# Designing an antibody interface for HypA

The target is the hydrogenase nickel incorporation protein HypA, from Gammaproteobacteria: MHESGLITALLRQVEAQARAASASRVVGIELWVGALCGFSEAHLREHFAHEAQGSLAENAMLSVACSEDITHPDAAHLMLRSIEIR

The starting binder is an antibody Fv: VH: QVQLQESGPGLVKPSETLSLTCSVSGGFNKYDPWTWIRQPPGKGLEWVGYINLDENTEYNPSLKSRITISVAPSKNHFSLELTSMTAADTAVYYCARLQPAIEPGKDYWGQGTLVTVSS VL: DIVMTQSPVSLPVTPGEPASISCNSSQSLLSSDGVNFLDWYLQKPGQSPKLMIYLGEFRAFGVPDRFSGSGSGTDFTLKISRVEAEDVGVYYCMQHYETPYTFGPGTRVDIK

Backbone model:
């Protein structure tokens, strides 16, 4: 999966959940990053900030946990752990 | 990490009231629906109702006014009372936290407790 | 009440082969915000149900990527790209568009 595709998919997931919960904003996002995703944490934050502009998640604070386990079943995925909503 | 455990009698006489308690470890979130689901032996799942910590409740109208769901956050419990039990109410009863607002894709279920209505 | 139906009732599968389960609702589960209020649960023998897919398409936490959900409105599909022995059990769809929330009758997936 290309890096920008993973961030786009993450944001779609975050927005769907926020709308299902009738939230007006997402202010925090907790992420787990698989070892094979190909992101540095800084690169992930930059892409997220760009993709989130104009969305419910604009300016959301990211809490990022990066895995180094390449054998993890989800090593190629970004995993959404939680959101904080308003 | 949230863990749920049902407790209560496994046998109830006809016309009596079932009282079940769900113990919740890991804390309550005020936005989440704390839910009861039941499953008659060998059959499908039926939603009983839920409560959130604002004490807003929604009940399955098929069970009408027989249901009371309550929450005691200071004791980490929520409870189900179902009055006027009949054989049709024999089921495994699950407590659950479903459709969480802030933990998308994370459900928690108790292990279930069989309640048999028998004389 | 929203009536949920599922097909097939029983689905014998060979490990490694794909599987597909359909769910239909008596009215649309799609909100004005474009969200489908349809979840899929798996109940393995002797266990509590466990969420597999939420809001029609998103994998629940810890669910392998061989599982996918699709569909919108009244027609939804759960697919397993390559069935494994651990995937055996009864699959339920469930709507939470309006109370009372309702489940489909279940699809039993078994190894041939």
């Amino acid at each position: 999966m290309h890096e920008s595709g993973l961030i786009t998919a993450l944001l779609r997931q975050v927005e769907a959940q926020a709308r299902a919960a009738s939230a007006s904003r997402v202010v925090g996002i907790e992420l787990w990053v698989g070892a094979l995703c190909g992101f540095s944490e800084a690169h992930l934050r930059e892409h997220f900030a760009h993709e989130a502009q104009g969305s419910l998640a604009e300016n959301a604070m990211l809490s990022v946990a990066c895995s180094e386990d390449i054998t993890h079943p989800d090593a190629a995925h970004l995993m959404l752990r939680s959101i904080e909503i308003r | 990490q949230v863990q749920l455990q049902e407790s209560g009698p496994g046998l109830v006489k006809p016309s009596e009231t079932l009282s079940l308690t769900c113990s919740v470890s890991g804390g309550f979130n005020k936005y989440d629906p704390w839910t009861w689901i039941r499953q008659p032996p060998g059959k499908g799942l039926e939603w009983v109702g839920y409560i959130n910590l604002d004490e807003n409740t929604e009940y399955n109208p098929s069970l009408k006014s027989r249901i009371t769901i309550s929450v005691a956050p200071s004791k980490n419990h929520f409870s189900l009372e179902l009055t006027s039990m009949t054989a049709a109410d024999t089921a495994v009863y699950y407590c659950a936290r479903l459709q969480p607002a802030i933990e998308p894709g994370k459900d928690y279920w108790g292990q279930g407790t069989l309640v048999t209505v028998s004389s | 009440d929203i009536v949920m139906t599922q097909s097939p009732v029983s689905l014998p599968v060979t490990p490694g082969e794909p599987a597909s389960i359909s769910c239909n609702s008596s009215q649309s589960l799609l909100s004005s915000d474009g969200v489908n209020f349809l979840d899929w649960y798996l109940q393995k023998p002797g266990q509590s149900p466990k969420l597999m897919i939420y809001l029609g398409e998103f994998r629940a936490f810890g669910v392998p990527d061989r599982f996918s959900g699709s569909g919108s409105g009244t027609d939804f599909t759960l697919k397993i790209s390559r069935v494994e022995a651990e995937d055996v059990g009864v699959y339920y769809c469930m709507q939470h568009y309006e109370t009372p929330y309702t489940f489909g009758p279940g699809t039993r997936v078994d190894i041939k």

Heavy-chain and light-chain residues are marked HC and LC and numbered sequentially along each chain. All structures and binding outcomes here are computed rather than measured.

The site combines a target helix bearing R12, Q13, A16, Q17, R19 and A20 with a strand running from M79 to I85 and a nearby loop around H77. LC loops lie along the helix, while CDR-H3 reaches the strand. Each step changes the template, meaning the best design so far.

## The strand edge and helix face

Step 1. How does predicted affinity respond to HC I102L, HC K106S and LC F37V?

Result: It falls, and the template stays. HC L102 keeps the backbone hydrogen bond to target I83 and the contact with I85, while HC 106 has no steady partner either way. The smaller LC V37 no longer reaches target A20, and HC P100 loses its backbone bond to target Q17. These losses may outweigh new contacts made by HC A101 and LC F61.

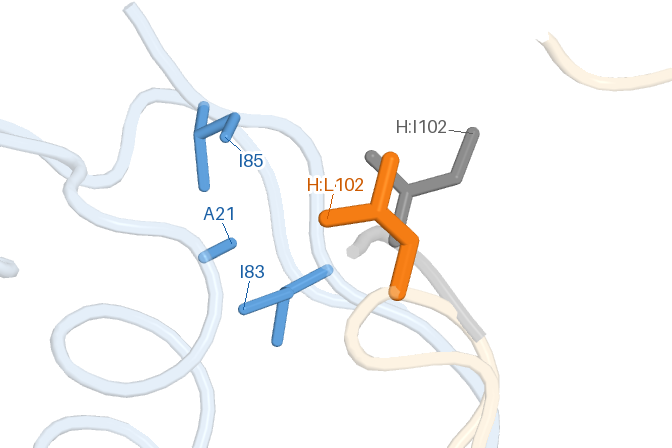
HC I102L near target I83 and I85, with the old side chain gray, the new one orange and target residues blue. Dashes in these pictures mark polar contacts in a single prediction; some don't hold up in repeat predictions, and the text doesn't count them.

Step 2. Is a variant with HC I102N, LC F58L and LC F61Y expected to keep, gain or lose binding?

Result: It is likely to lose a great deal. No reliable placement emerges, so explanations must draw on the template's contacts. Polar asparagine probably suits target I85 poorly, leucine removes the LC F58 ring from the helix, and tyrosine adds a hydroxyl near target R81.

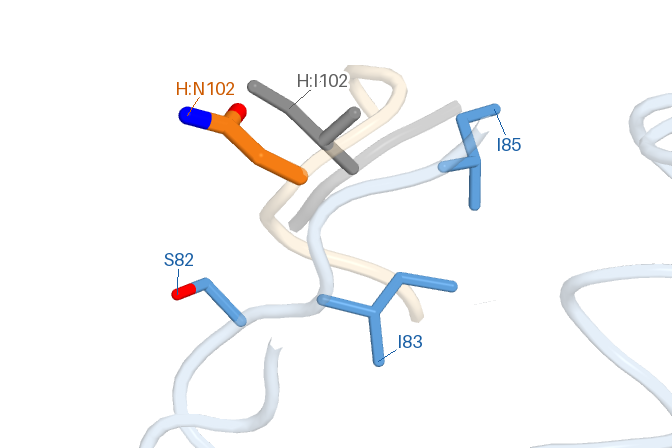
HC I102N on the template's pose, near target I83 and I85.

Step 3. Following LC D33W, V35Y and F37W, how does the binder compare with the template?

Result: It is predicted to bind far worse, with no clear binding geometry. The original residues rest against target A16, R19 and A20. Three larger side chains may crowd this stretch of helix.

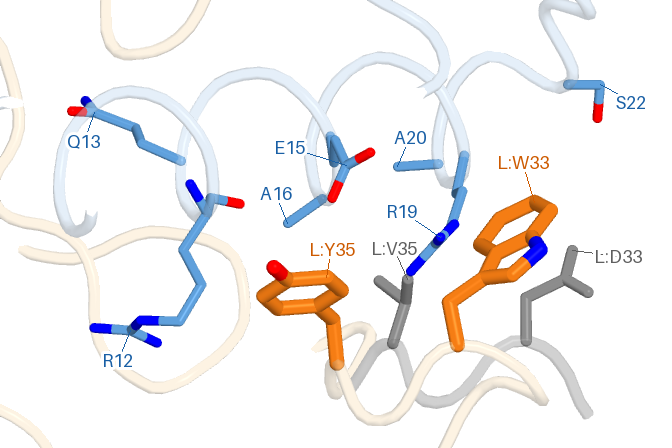
LC D33W and V35Y on the template's pose, near target A16 and R19.

Step 4. Should LC F37R with LC A60P be considered a downgrade?

Result: No, it is a predicted upgrade and becomes the template. LC R37 replaces ring packing on target A20 with a hydrogen bond to its backbone. LC P60 only grazes target M79, where alanine had no steady contact, but its neighbors engage: LC R59 forms a salt bridge with target D74, and LC F61 adds target W32 and M79. Proline may steady this loop, though neither change is tested alone.

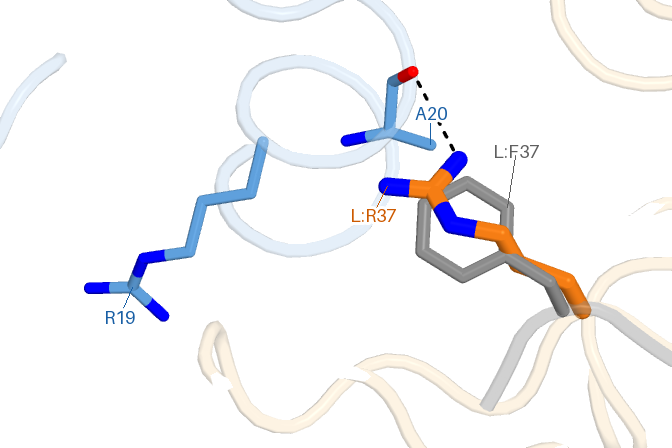
LC F37R beside target R19 and A20.

## CDR-H3 and the light-chain loops

Step 5. Is the variant with HC P104E and LC R59I predicted to be a stronger binder?

Result: No, much weaker, and its position on the target is uncertain. HC P104 sits against target Q17 and L80, where a flexible, charged glutamate may fit badly. Isoleucine at LC 59 cannot preserve the salt bridge with target D74.

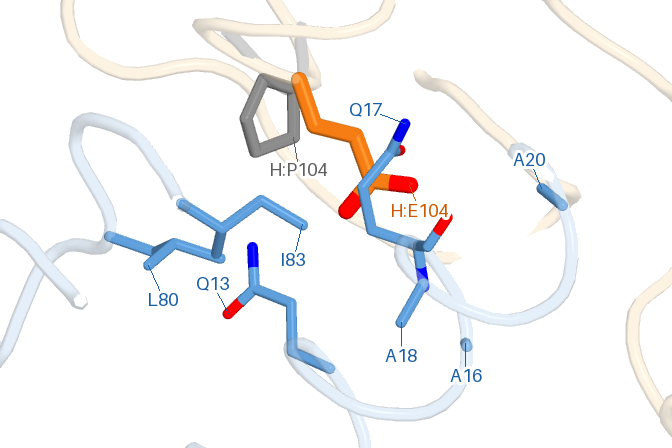
HC P104E on the template's pose, near target Q17 and L80.

Step 6. What do LC R37L and F61Q do to predicted affinity?

Result: They lower it sharply, leaving the complex ill defined. Leucine's side chain cannot hydrogen-bond to target A20. LC F61 nestles among target W32, H72, M79 and R81, a broad surface that polar glutamine probably covers less well.

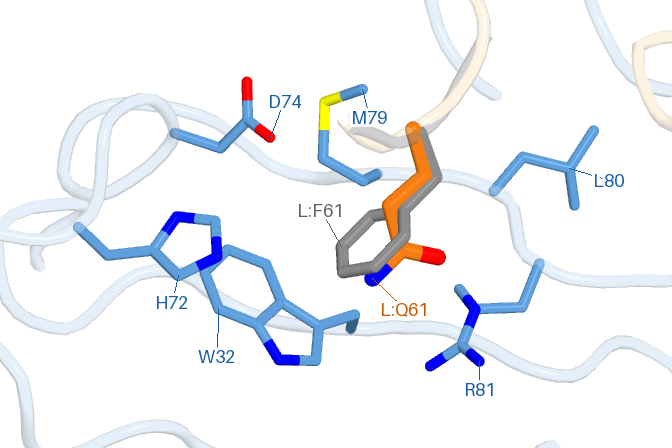
LC F61Q on the template's pose, near target W32, H72, M79 and R81.

Step 7. What shift in predicted affinity follows HC P104E, LC D33L and LC R59K?

Result: It drops steeply, and no dependable pose is found. Lysine retains the positive charge facing target D74, while leucine removes an acid beside target R19. HC P104E, shared with step 5, is a plausible cause without being isolated.

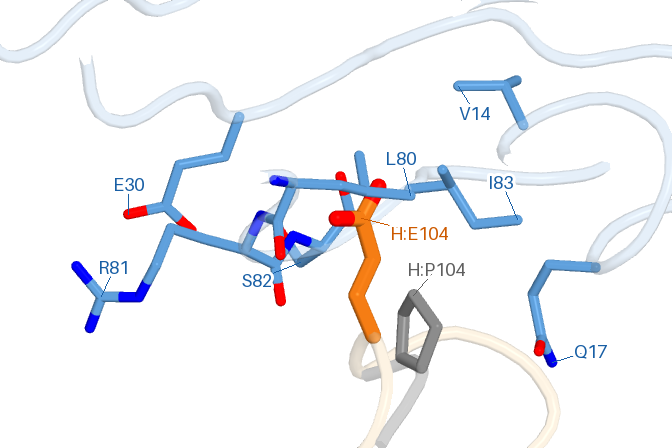
HC P104E on the template's pose, near target Q17, L80 and R81.

Step 8. With LC R37Y and L55Y, is binding expected to hold, grow or shrink?

Result: It is likely to shrink greatly, and the binder cannot be placed with confidence. Both original residues meet target A20. Two tyrosines may be too bulky there, and arginine's hydrogen bond is given up.

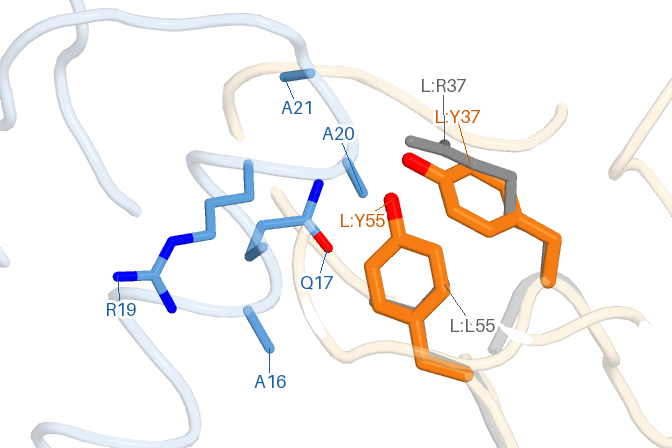
LC L55Y and R37Y on the template's pose, near target A16 and A20.

Step 9. After LC R37W, F58L and F61M, how does modelled binding compare with the template's?

Result: It is far worse, with no trustworthy arrangement of the partners. Tryptophan adds bulk near target A20, while rings disappear from both the helix and the patch around target W32. Leucine and methionine are hydrophobic, so flat aromatic shape may matter at LC 58 and 61.

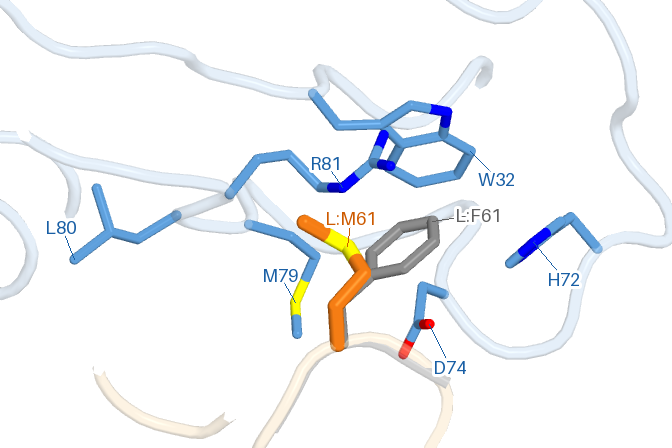
LC F61M on the template's pose, near target W32, M79 and R81.

## CDR-H1 and the target's D74 loop

Step 10. Do HC N29S, HC P33R and LC R59K amount to a downgrade?

Result: No, they are a predicted upgrade and form the new template. LC K59 keeps the salt bridge with target D74 and adds contact with H77. HC 29 and 33 have no steady target contact before or after, yet HC Y31 now lies against target A21 and I85, suggesting that CDR-H1 has shifted. HC A101 also reaches target A21, while LC D33 loses target R19 and LC R37 and L55 lose A20.

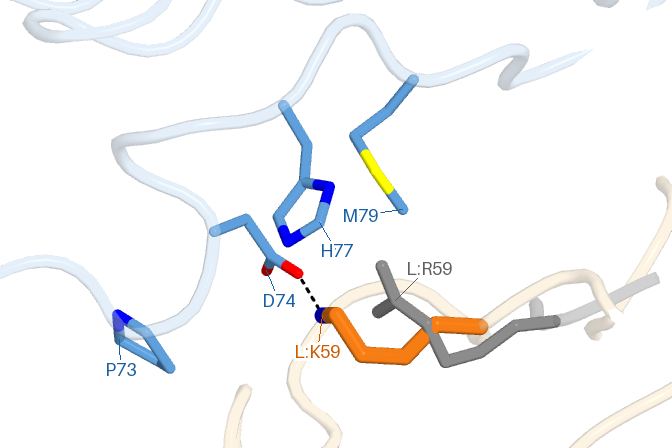
LC R59K beside target D74 and H77.

Step 11. Do LC F58H and K59E give a stronger predicted binder?

Result: No, a much weaker one whose placement is unclear. Glutamate puts a negative charge opposite target D74, probably turning attraction into repulsion. Histidine offers target Q13 a smaller, more polar ring.

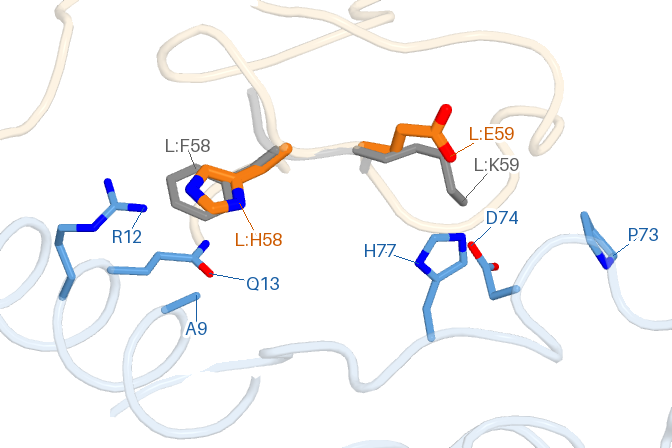
LC K59E and F58H on the template's pose, near target Q13 and D74.

Step 12. What do LC R37F and K59R do to predicted affinity?

Result: Nothing meaningful; it holds about steady, and the template stays. LC F37 rests on target A20, whereas arginine only brushed A16. LC R59 keeps the bridge to target D74 but loses H77. Other LC contacts with the helix return as HC contacts with target A21 drop away. Both changes restore starting residues, which suggests that LC A60P and the CDR-H1 changes supply much of the earlier gains.

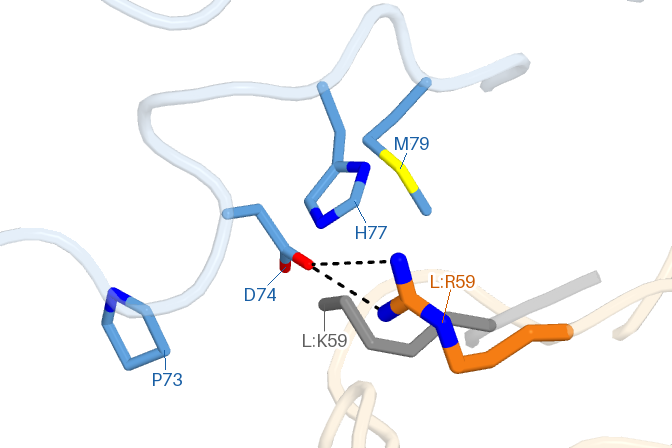
LC K59R beside target D74 and H77.

## CDR-L2 and the heavy-chain contacts

Step 13. How does predicted affinity respond to LC L55N, K59H and F61R?

Result: It falls heavily, and the pose becomes unreliable. LC L55 only skims target Q17, so the other changes seem likelier causes. Mostly neutral histidine is a poor partner for target D74, and arginine at LC 61 replaces a well-packed ring with positive charge near target R81.

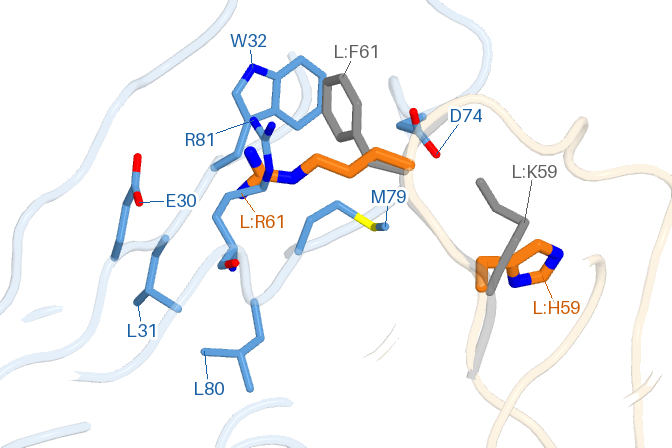
LC F61R and K59H on the template's pose, near target W32, D74 and R81.

Step 14. Is a variant with LC R37L and F58H expected to keep, gain or lose binding?

Result: It is likely to lose much of it, with no convincing fit to the target. LC R37 now makes little contact, so suspicion falls on replacing LC F58 against target Q13, this time with LC K59 intact.

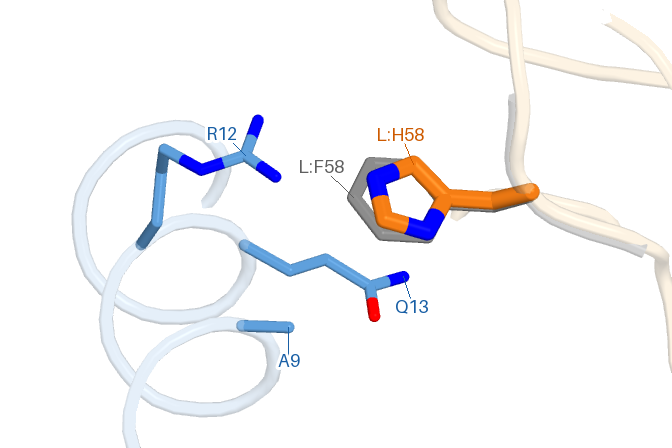
LC F58H on the template's pose, near target R12 and Q13.

Step 15. Following HC Y31L and LC F58T, how does the binder compare with the template?

Result: It is predicted to bind far worse, and its orientation is uncertain. Leucine may fail to span target A21 and I85 as HC Y31 does, and small threonine probably covers less of target Q13.

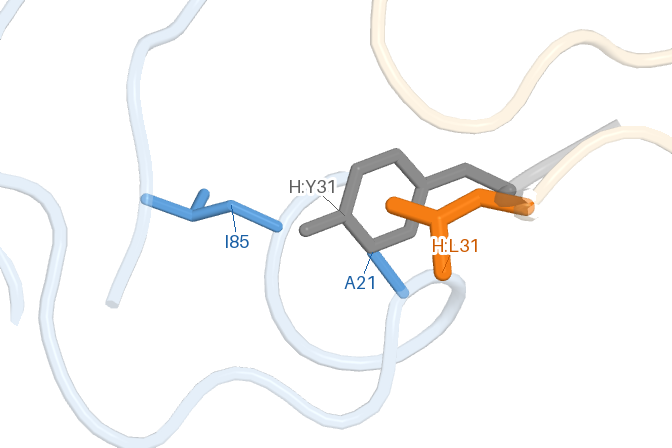
HC Y31L on the template's pose, near target A21 and I85.

Step 16. Should HC I102F with LC F58W be considered a downgrade?

Result: Yes, a large predicted one, without a well-defined complex. HC I102 fits against target I83 and I85, and LC F58 against Q13. Both replacements are hydrophobic but larger, so crowding is a reasonable guess.

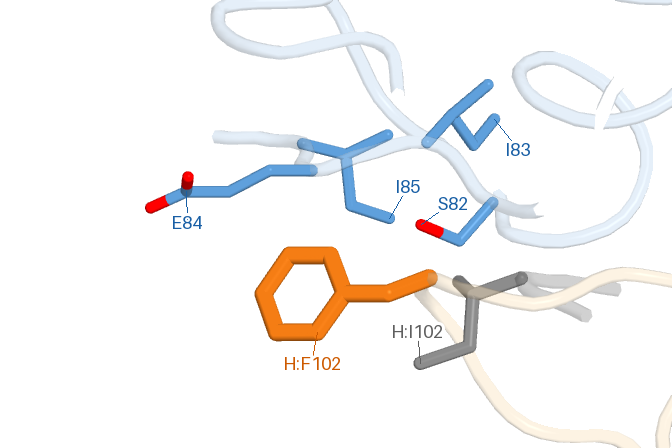
HC I102F near target I83 and I85.

## What HypA wants from a binder

The best design comes from step 10 and carries HC N29S, HC P33R, LC F37R, LC R59K and LC A60P: VH: QVQLQESGPGLVKPSETLSLTCSVSGGFSKYDRWTWIRQPPGKGLEWVGYINLDENTEYNPSLKSRITISVAPSKNHFSLELTSMTAADTAVYYCARLQPAIEPGKDYWGQGTLVTVSS VL: DIVMTQSPVSLPVTPGEPASISCNSSQSLLSSDGVNRLDWYLQKPGQSPKLMIYLGEFKPFGVPDRFSGSGSGTDFTLKISRVEAEDVGVYYCMQHYETPYTFGPGTRVDIK

It is predicted to bind far better than the start, with moderate confidence in its interface.

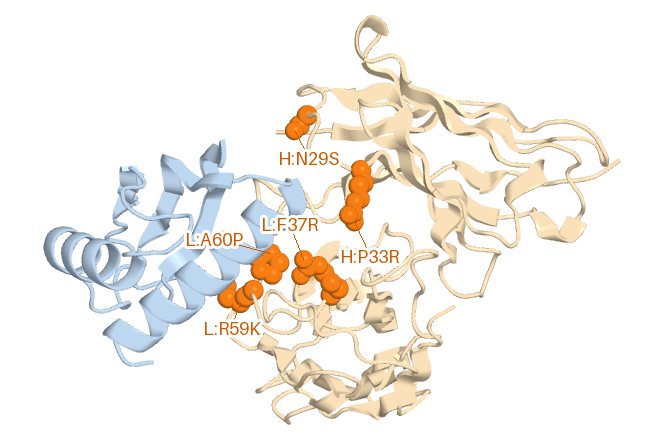
The final complex, with the target pale blue, the binder pale orange and side chains that differ from the start as orange spheres.

On the HC side, the predictions favor isoleucine at 102, bonded backbone to backbone with target I83 and lying against I85. They also favor proline at 104 against target Q17 and L80, and tyrosine at 31 across target A21 and I85.

On the LC side, they favor phenylalanine at 58 against target Q13 and at 61 among target W32, H72, M79 and R81. Position 59 suits lysine or arginine facing target D74, with proline at 60 beside it, and position 37 accepts arginine or phenylalanine. The LC E57 salt bridge to target R12 and the hydrogen bonds from LC Y54 to target Q13 and LC D65 to target H77 persist, though no step tests them.

The predictions argue against replacing LC F58 or F61, adding several bulky rings along the helix, and placing acids at HC 104 or LC 59. Because every step combines changes, these preferences for single positions remain inferences.